Minibinder designs against an ECF sigma factor from Verrucomicrobiota

The chemical problem at this site is that grease and charge sit side by side. The target is an RNA polymerase sigma-70 factor of the ECF subfamily, from Verrucomicrobiota; sigma factors direct RNA polymerase to promoters. The surface addressed here is mostly helical. Leucine, isoleucine, phenylalanine and methionine side chains form its oily part, while arginines, a lysine, aspartates and glutamates lie around and between them. A binder has to cover the oily part with side chains that are content to leave water, and meet each charge with its opposite or keep clear of it. The structures and outcomes below were all computed with a structure prediction model, not measured, and real binding may differ.

Target sequence: MDAREFEQIVDAFYRDLYRFALSLTRNPDDASDLTQQTFATFAQKQDDLRDRARCKSWLFTTLYRDFLRQGARLQKIVAMEPETLEIHAPPVAATGSASAEHREILDILLGLEEPHRAVLSLFYLEDYSYKDIAAILDIPLGTVMSRIARAKEALRAAMKSSAG

Starting design, a minibinder of 67 residues: MLKRLEELKEKYKDNSDDIDPEEAYIKVLVAFIIYEYWKEQGIIDDNDKSFKKRLEKYFDRLEELLS

Structure prediction before any mutation:
């Protein structure tokens, strides 16, 4: 793959990968580093990739694998500075009852543990199928289905409580 | 987009016996909430078309199911 083709792949997928990395790391600098590392790995192994759709899936898979491998180091750093993302959570009062419901749902999404965040990001934000998510994250299909089902139960409860 | 979401919420309530609109509505709702959060945090802007286009597809699907 020449440099022009590589740049086109970066331009096409950088923002999607960055947002996925951000949902995993909850830290803009860590997300940027992880995304850049993923493209560096892609540049070294691109001979195996001929299809743009396979490139996207490969990039997400590689990013997640790199995230897990860095997890112990990143987990220590994140635990020391967990408030960094929350300190810049400004208010809120965009709209009344709709804003209150949306805030409750946002709190659920932000409070999920990493394995659920990964599944839900790929399902709701990247529109991947259960089968593709299972392949990207290297987990059983049933695990993907159960994590999504559990998240939907929590979201349904939040939707109904704010209707009162 | 907020007004569009609120209108679809009302139509969804009128059509509450169907499982497919509920799943489509949750997908729109989650994506919209995260999109607004990312805008507020400066992570995306109005020029980030890829996620906004995906969100619009979710809206279109929900409207199709509720029509």

In the starting design, helix 2 of the binder carried most of the interface. Its Leu29, Ile33, Ile34 and Tyr37 covered target residues Ile105, Leu106, Leu109, Leu110, Leu125 and Met159. Around them, the binder's Lys9 paired with target Glu101, Glu22 with Arg156, Glu23 with Lys152, and Lys27 with Asp127. The loop after helix 2 and the start of helix 3 lay near target Arg15, Arg19 and Leu22. Each design below is compared with the best design so far, which at first was this one.

The first edit was lysine 27 to tyrosine, on helix 2 of the binder. It was predicted to be severely damaging, and the starting design stayed the best design so far. Lys27 had rested on target Phe123 and Tyr124 and formed a salt bridge with Asp127. With tyrosine, the model could not place the binder on the target with confidence, so there are no new contacts to read. Tyrosine has no positive charge to offer Asp127, which probably contributed.

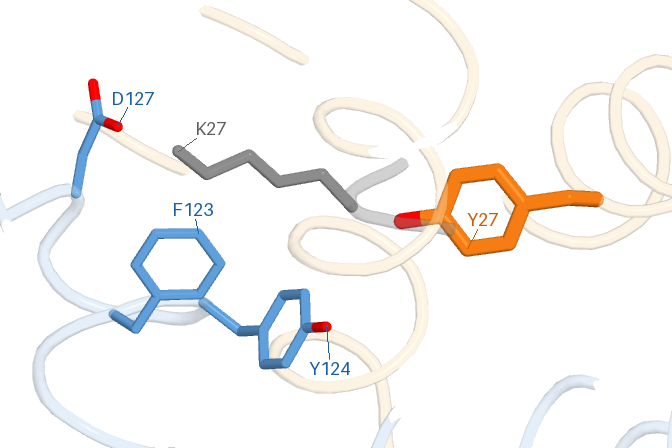
Close-up of lysine 27 to tyrosine laid onto the earlier design's pose, with the old side chain gray, the new one orange and target residues Phe123, Tyr124 and Asp127 blue. Here and below, any dashes link polar atoms that lie close in one sampled model; a bond that most other predictions lack is treated as absent in the text.

Next came tyrosine 25 to methionine, also on helix 2. By the model, this design was far less likely to bind, and the edit was dropped. Tyr25 had lain against target Met159. The edited binder had no reliable placement either. Methionine is also an oily side chain, so the one known contact does not explain so large a loss.

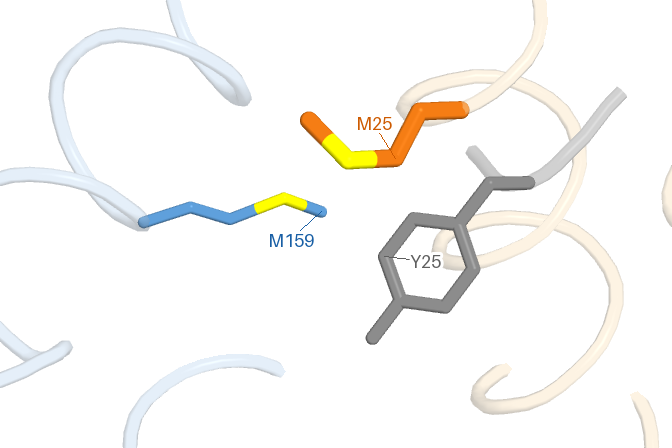
Close-up of tyrosine 25 to methionine, with target residue Met159.

Phenylalanine 51 to tryptophan changed a residue of helix 3. It was predicted to be tolerated, with binding about level with the best design so far, which was kept. Phe51 had packed against target Leu125; Trp51 only grazed Arg19. Elsewhere, the binder's Tyr35 picked up contact with Leu125 and a hydrogen bond to its backbone, and Trp38 reached Leu22. These gains may have offset what residue 51 gave up.

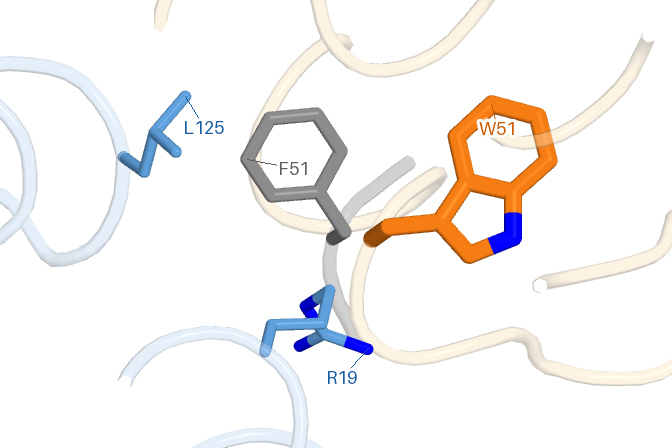
Close-up of phenylalanine 51 to tryptophan, with target residues Arg19 and Leu125.

Glutamate 40 to tryptophan was made near the end of helix 2. The model expected it to impair binding greatly, so the starting design remained the reference. Glu40 had made only slight contact with target Val92, and Trp40 left the binder without a dependable position on the target. The contacts do not explain why an edit at such a marginal position cost so much.

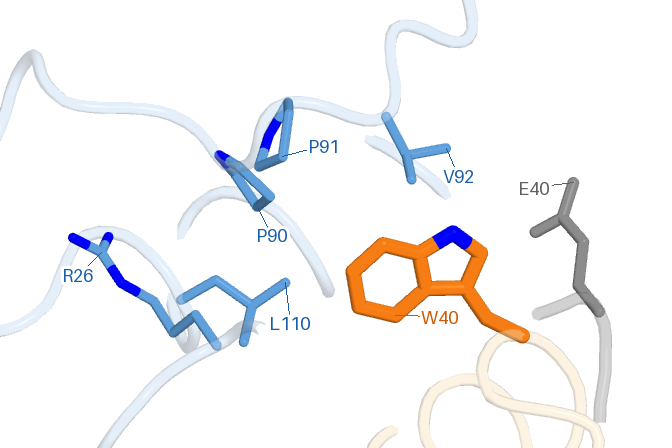
Close-up of glutamate 40 to tryptophan, with target residues Arg26, Pro90, Pro91, Val92 and Leu110.

Two edits on helix 3 were then made together: phenylalanine 51 to aspartate and arginine 54 to tyrosine. The pair was predicted to be severely damaging and was not kept. Phe51 had covered target Leu125. Arg54 had formed salt bridges with Asp16 and Glu126 and a hydrogen bond to the backbone of Leu125, though it also sat near the like charges of target Arg19 and Lys56. No trustworthy arrangement emerged for the pair. An aspartate facing Leu125 and the loss of Arg54's salt bridges are both plausible causes, and this design cannot separate them.

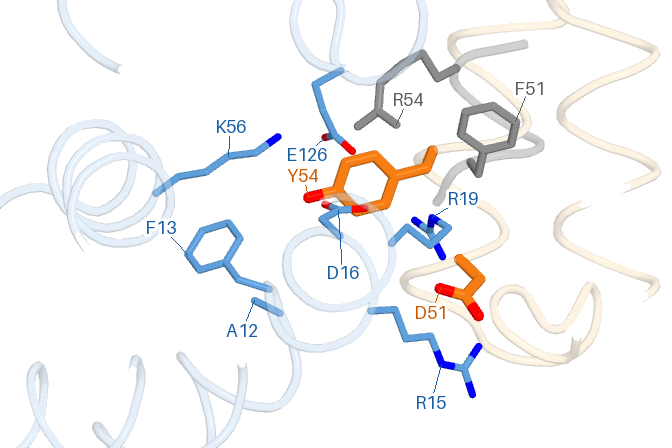
Close-up of phenylalanine 51 to aspartate and arginine 54 to tyrosine laid onto the earlier design's pose, with target residues including Asp16, Arg19 and Glu126.

The following design combined tyrosine 25 to methionine with phenylalanine 51 to isoleucine. It was far less likely to bind, by the model, and neither edit was carried forward. Tyr25 had touched target Met159 and Phe51 had touched Leu125, but the model gave no secure pose for the edited binder. Methionine 25 had been just as harmful alone, so this result says little about isoleucine 51.

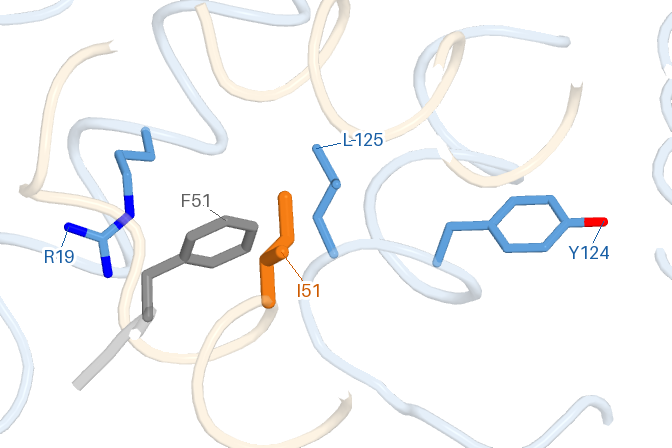
Close-up of phenylalanine 51 to isoleucine laid onto the earlier design's pose, with target residues Arg19, Tyr124 and Leu125.

Lysine 27 to arginine and tyrosine 37 to phenylalanine, both on helix 2, were tried as a pair. Binding was predicted to be greatly impaired, and the starting design still stood. Lys27 had its salt bridge with target Asp127, and Tyr37 packed against Leu106 and Leu110. Arginine keeps the positive charge and phenylalanine keeps the aromatic ring, so simple chemistry does not account for the loss. Nor can it be assigned to one edit, since the pose was again uncertain.

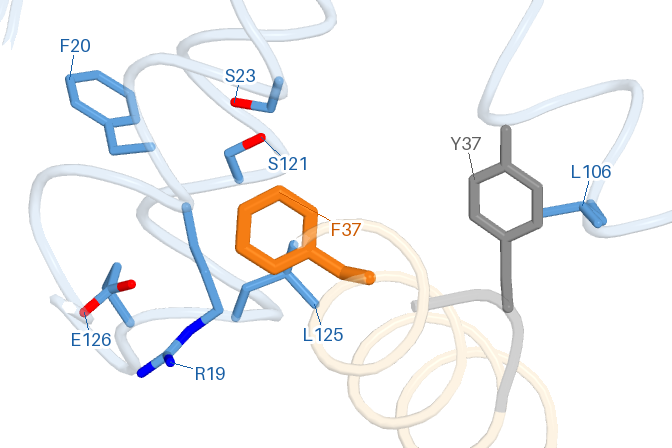
Close-up of tyrosine 37 to phenylalanine laid onto the earlier design's pose, with target residues including Leu106 and Leu125.

Isoleucine 34 to tryptophan, on helix 2, was paired with tyrosine 58 to glutamate, on helix 3. The pair was predicted to be damaging, though this time the pose held, and the best design so far did not change. Trp34 kept Ile34's contacts with target Leu109 and Leu125 and added Ser23. Tyr58 had packed on Tyr124 and Asp127 and bonded to the backbone of Tyr124; Glu58 lost all of this and sat close to Asp127. Two negative charges repel, which makes residue 58 the likelier source of harm, although the edits were not tested apart.

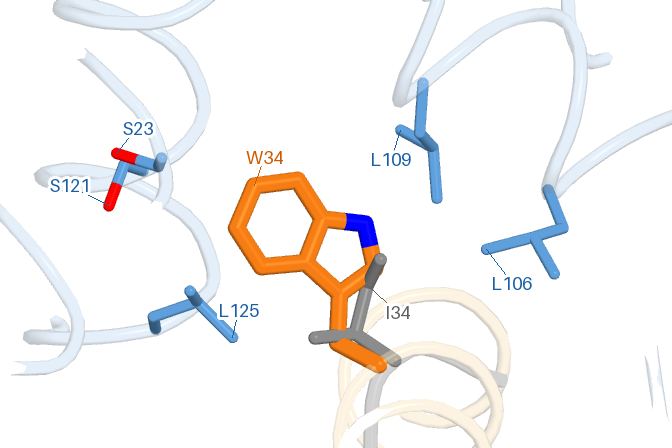
Close-up of isoleucine 34 to tryptophan, with target residues Ser23, Leu106, Leu109, Ser121 and Leu125.

Glutamate 22 to tyrosine, on helix 2, came with phenylalanine 51 to glycine, on helix 3. Together they were predicted to be tolerated, with no clear change in binding, and they were not adopted. Glu22 had formed a salt bridge with target Arg156; Tyr22 gave that up but still packed on Arg156 and added Met159. Gly51 lost the contact with Leu125. The added oily contact may have balanced the losses.

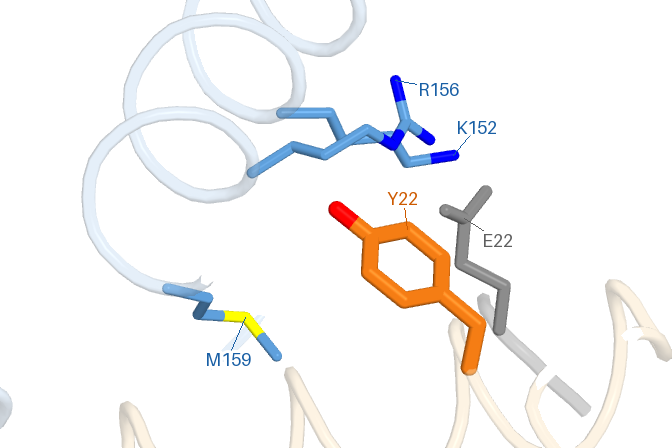
Close-up of glutamate 22 to tyrosine, with target residues Lys152, Arg156 and Met159.

Leucine 29 to glutamate put a negative charge in the middle of helix 2. The model predicted a severe loss of binding, and the starting design was retained. Leu29 had packed against target Ile105 and Met159, and after the edit no confident placement was left. A charged side chain is costly to bury against oily neighbors, which is the probable reason.

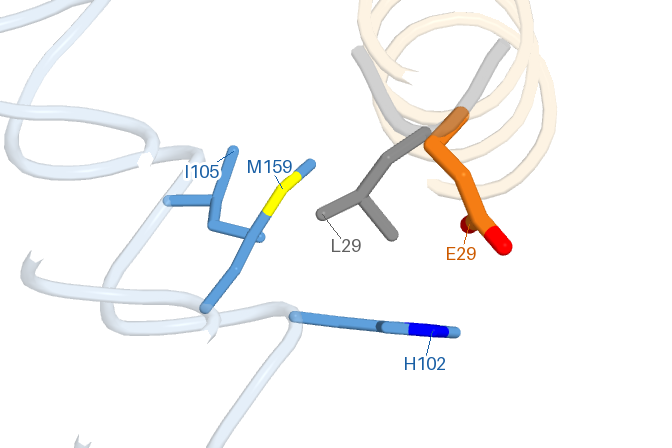
Close-up of leucine 29 to glutamate, with target residues His102, Ile105 and Met159.

Isoleucine 26 to leucine, on helix 2, was made together with arginine 54 to leucine, on helix 3. The pair was predicted to be advantageous, and both edits were carried forward in a new best design so far. Leu26 kept contact with target Lys152 and gained Leu155, while letting go of Tyr124 and Met159. Leu54 gave up Arg54's salt bridges with Asp16 and Glu126 and packed on Leu125 instead, while the binder's Lys57 formed a new salt bridge with Asp127. Leucine 54 also removed a positive charge from beside Arg19 and Lys56, which may have helped, but the two edits were never separated.

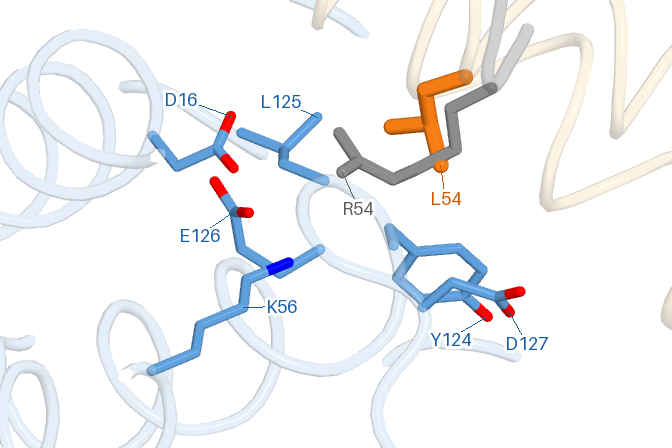
Close-up of arginine 54 to leucine, with target residues Asp16, Lys56, Tyr124, Leu125, Glu126 and Asp127.

On that design, proline 21 to valine and leucine 26 to methionine were made, both on helix 2. Binding was predicted to improve again, and this became the best design so far. Residue 21 had no steady contact with the target before or after. Met26 held on to target Lys152 and Leu155 and added Arg156 and Met159. The wider oily contact of methionine is a likely reason, though a share from valine 21 cannot be excluded.

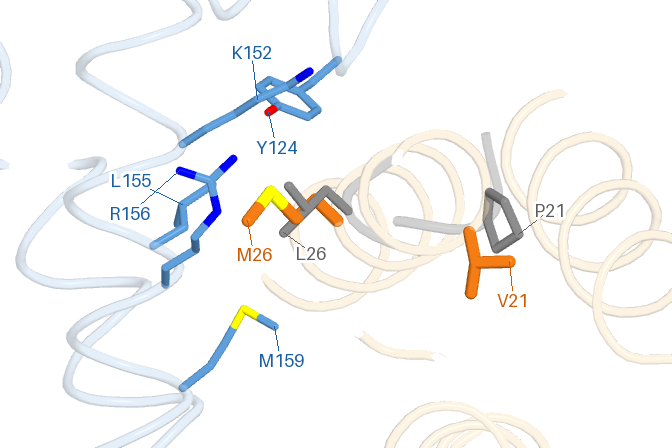
Close-up of proline 21 to valine and leucine 26 to methionine, with target residues Tyr124, Lys152, Leu155, Arg156 and Met159.

Leucine 5 to tyrosine, on helix 1, was joined with phenylalanine 51 to glutamine, on helix 3. By the model, the design was about as likely to bind as before, and the edits were left out. Leu5 had only brushed target His102, whereas Tyr5 packed on it and formed a hydrogen bond. Gln51 exchanged Phe51's packing on Arg19 and Leu125 for a hydrogen bond to the backbone of Leu125. The new polar contacts may simply have paid for the lost packing.

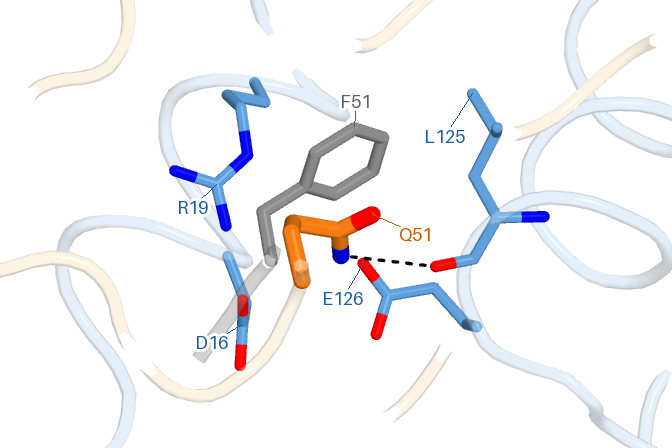
Close-up of phenylalanine 51 to glutamine, with target residues Asp16, Arg19, Leu125 and Glu126.

Isoleucine 33 to glutamate, on helix 2, was combined with isoleucine 43 to valine, in the loop. The pair was predicted to impair binding, and neither edit was kept. Glu33 gained a hydrogen bond to target His102 but lost contact with Leu106, and the salt bridge between the binder's Lys9 and Glu101 disappeared. Val43 kept Leu22 and added Pro28. The charge brought in beside Ile105 is the likelier problem, but the edits came together.

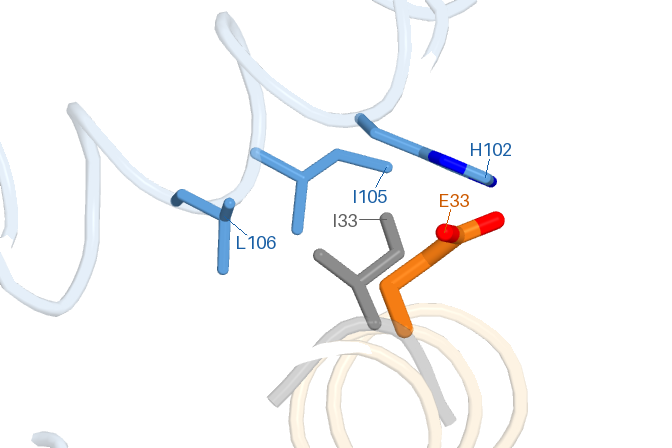
Close-up of isoleucine 33 to glutamate, with target residues His102, Ile105 and Leu106.

Glutamate 23 to aspartate and methionine 26 to histidine, both on helix 2, formed the next pair. They were predicted to be tolerated, leaving binding about where it was, and the previous best stayed in place. Asp23 preserved the salt bridge with target Lys152 but lost contact with Phe123. His26 gave up Arg156 and Met159 and gained Tyr124. Keeping the negative charge at 23 probably limited the damage.

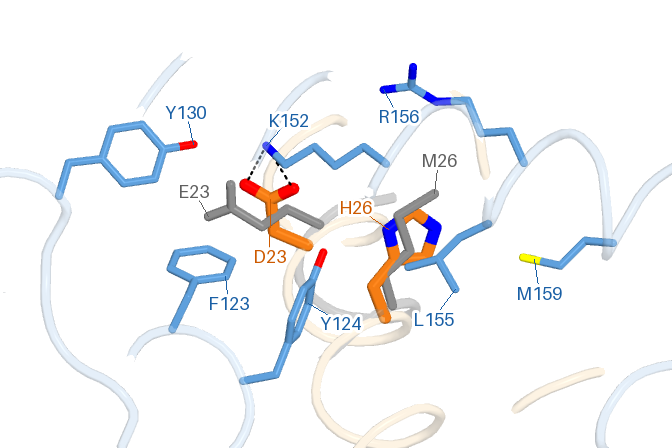
Close-up of glutamate 23 to aspartate and methionine 26 to histidine, with target residues including Phe123, Lys152, Leu155, Arg156 and Met159.

Isoleucine 43 to tyrosine, in the loop after helix 2, was tried alone. This design was more likely to bind, by the model, and it became the best design so far. Ile43 had packed on target Leu22. Tyr43 kept that contact and added Pro28, and the backbone of residue 43 formed a hydrogen bond to Tyr18. The binder's Asp48 lost its salt bridge with Arg19, so the gain came despite a cost nearby. The larger aromatic surface against Leu22 and Pro28 probably contributed.

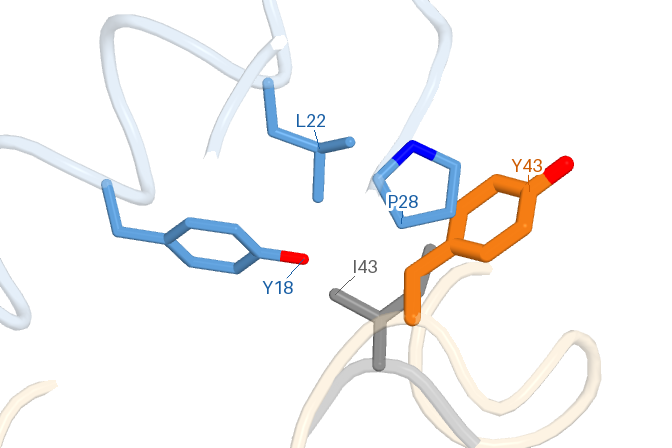
Close-up of isoleucine 43 to tyrosine, with target residues Tyr18, Leu22 and Pro28.

Leucine 29 to phenylalanine, on helix 2, was then paired with tyrosine 43 to histidine. The two were predicted to be damaging, and Leu29 and Tyr43 were retained. Phe29 kept target Ile105 and Met159 and added Glu101 and His102. His43 still packed on Leu22 and Pro28, but the backbone hydrogen bond to Tyr18 was gone. That loss may have mattered, though the design cannot say which edit did the harm.

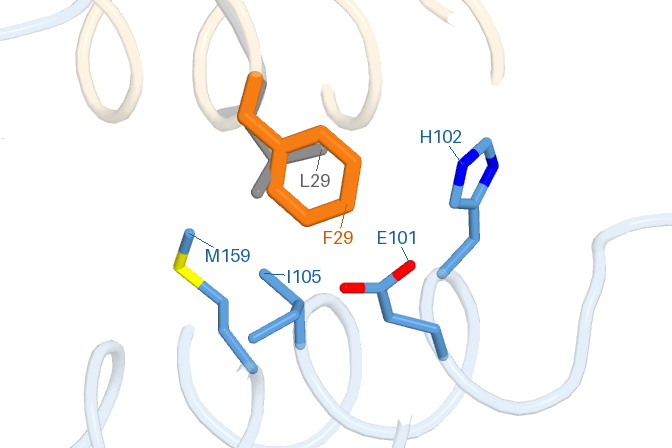
Close-up of leucine 29 to phenylalanine, with target residues Glu101, His102, Ile105 and Met159.

The last design carried leucine 2 to phenylalanine, on helix 1, and lysine 49 to leucine, at the start of helix 3. Binding was predicted to be essentially unchanged, and the edits were not taken up. Phe2 settled against target His102, which Leu2 had hardly reached. Leu49 lost the faint contact that Lys49 had made with Arg15. Both positions lie at the margin of the interface, which may be why so little changed.

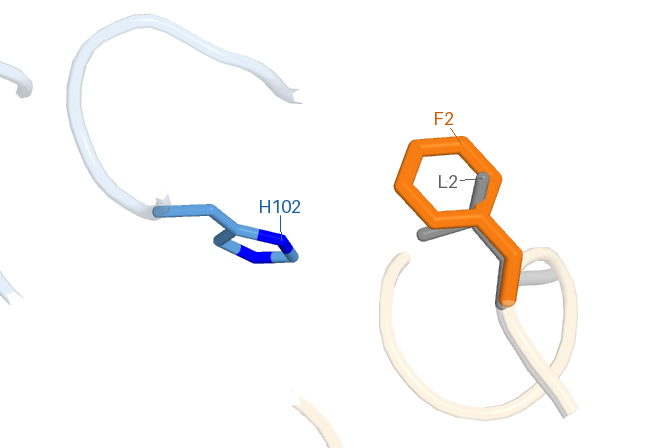
Close-up of leucine 2 to phenylalanine, with target residue His102.

The overall best was therefore the design with tyrosine 43. It differs from the start by valine 21, methionine 26, tyrosine 43 and leucine 54, and the model predicts a large improvement in binding over the starting design.

Final design: MLKRLEELKEKYKDNSDDIDVEEAYMKVLVAFIIYEYWKEQGYIDDNDKSFKKLLEKYFDRLEELLS

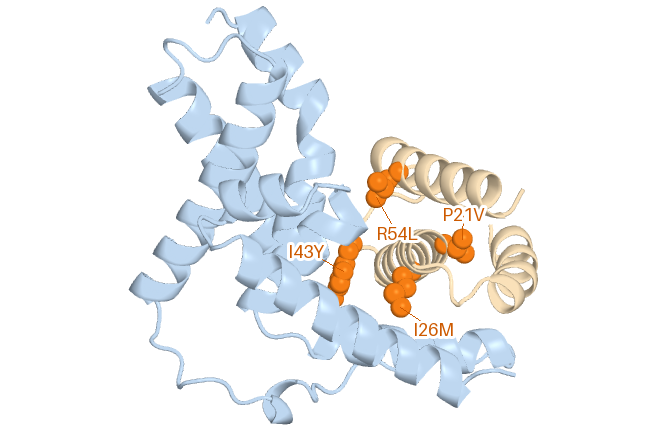
The whole final complex, with the target pale blue, the binder pale orange and the side chains that differ from the start shown as orange spheres.

What this target wants from a binder, as far as the predictions go, is an oily helix 2 with charges placed at its edges. At positions 29 and 33, facing target Ile105 and its neighbors, they favor leucine and isoleucine. Glutamate at 29 was severely damaging alone, and glutamate at 33 was part of a weaker pair. Position 26 favors a flexible oily side chain such as methionine, which reaches Lys152, Leu155, Arg156 and Met159; histidine there was tolerated alongside aspartate 23.

Position 25 favors tyrosine over methionine, for reasons the contacts do not show. Position 27 favors lysine, facing Asp127: tyrosine failed alone, and arginine failed in a pair that leaves its own effect open. Position 23 favors a negative charge toward Lys152, while the charge at 22 seems less essential, since tyrosine was tolerated there in a pair.

In the loop, position 43 favors tyrosine, against Leu22 and Pro28. On helix 3, leucine at 54 came with a predicted gain, though alongside a change at 26. Position 51 looks forgiving: tryptophan was tolerated alone, and glycine and glutamine in pairs. The predictions advise against a negative charge at 58, near Asp127, with some doubt because that edit was also paired, and against tryptophan at 40, even though that position hardly touches the target.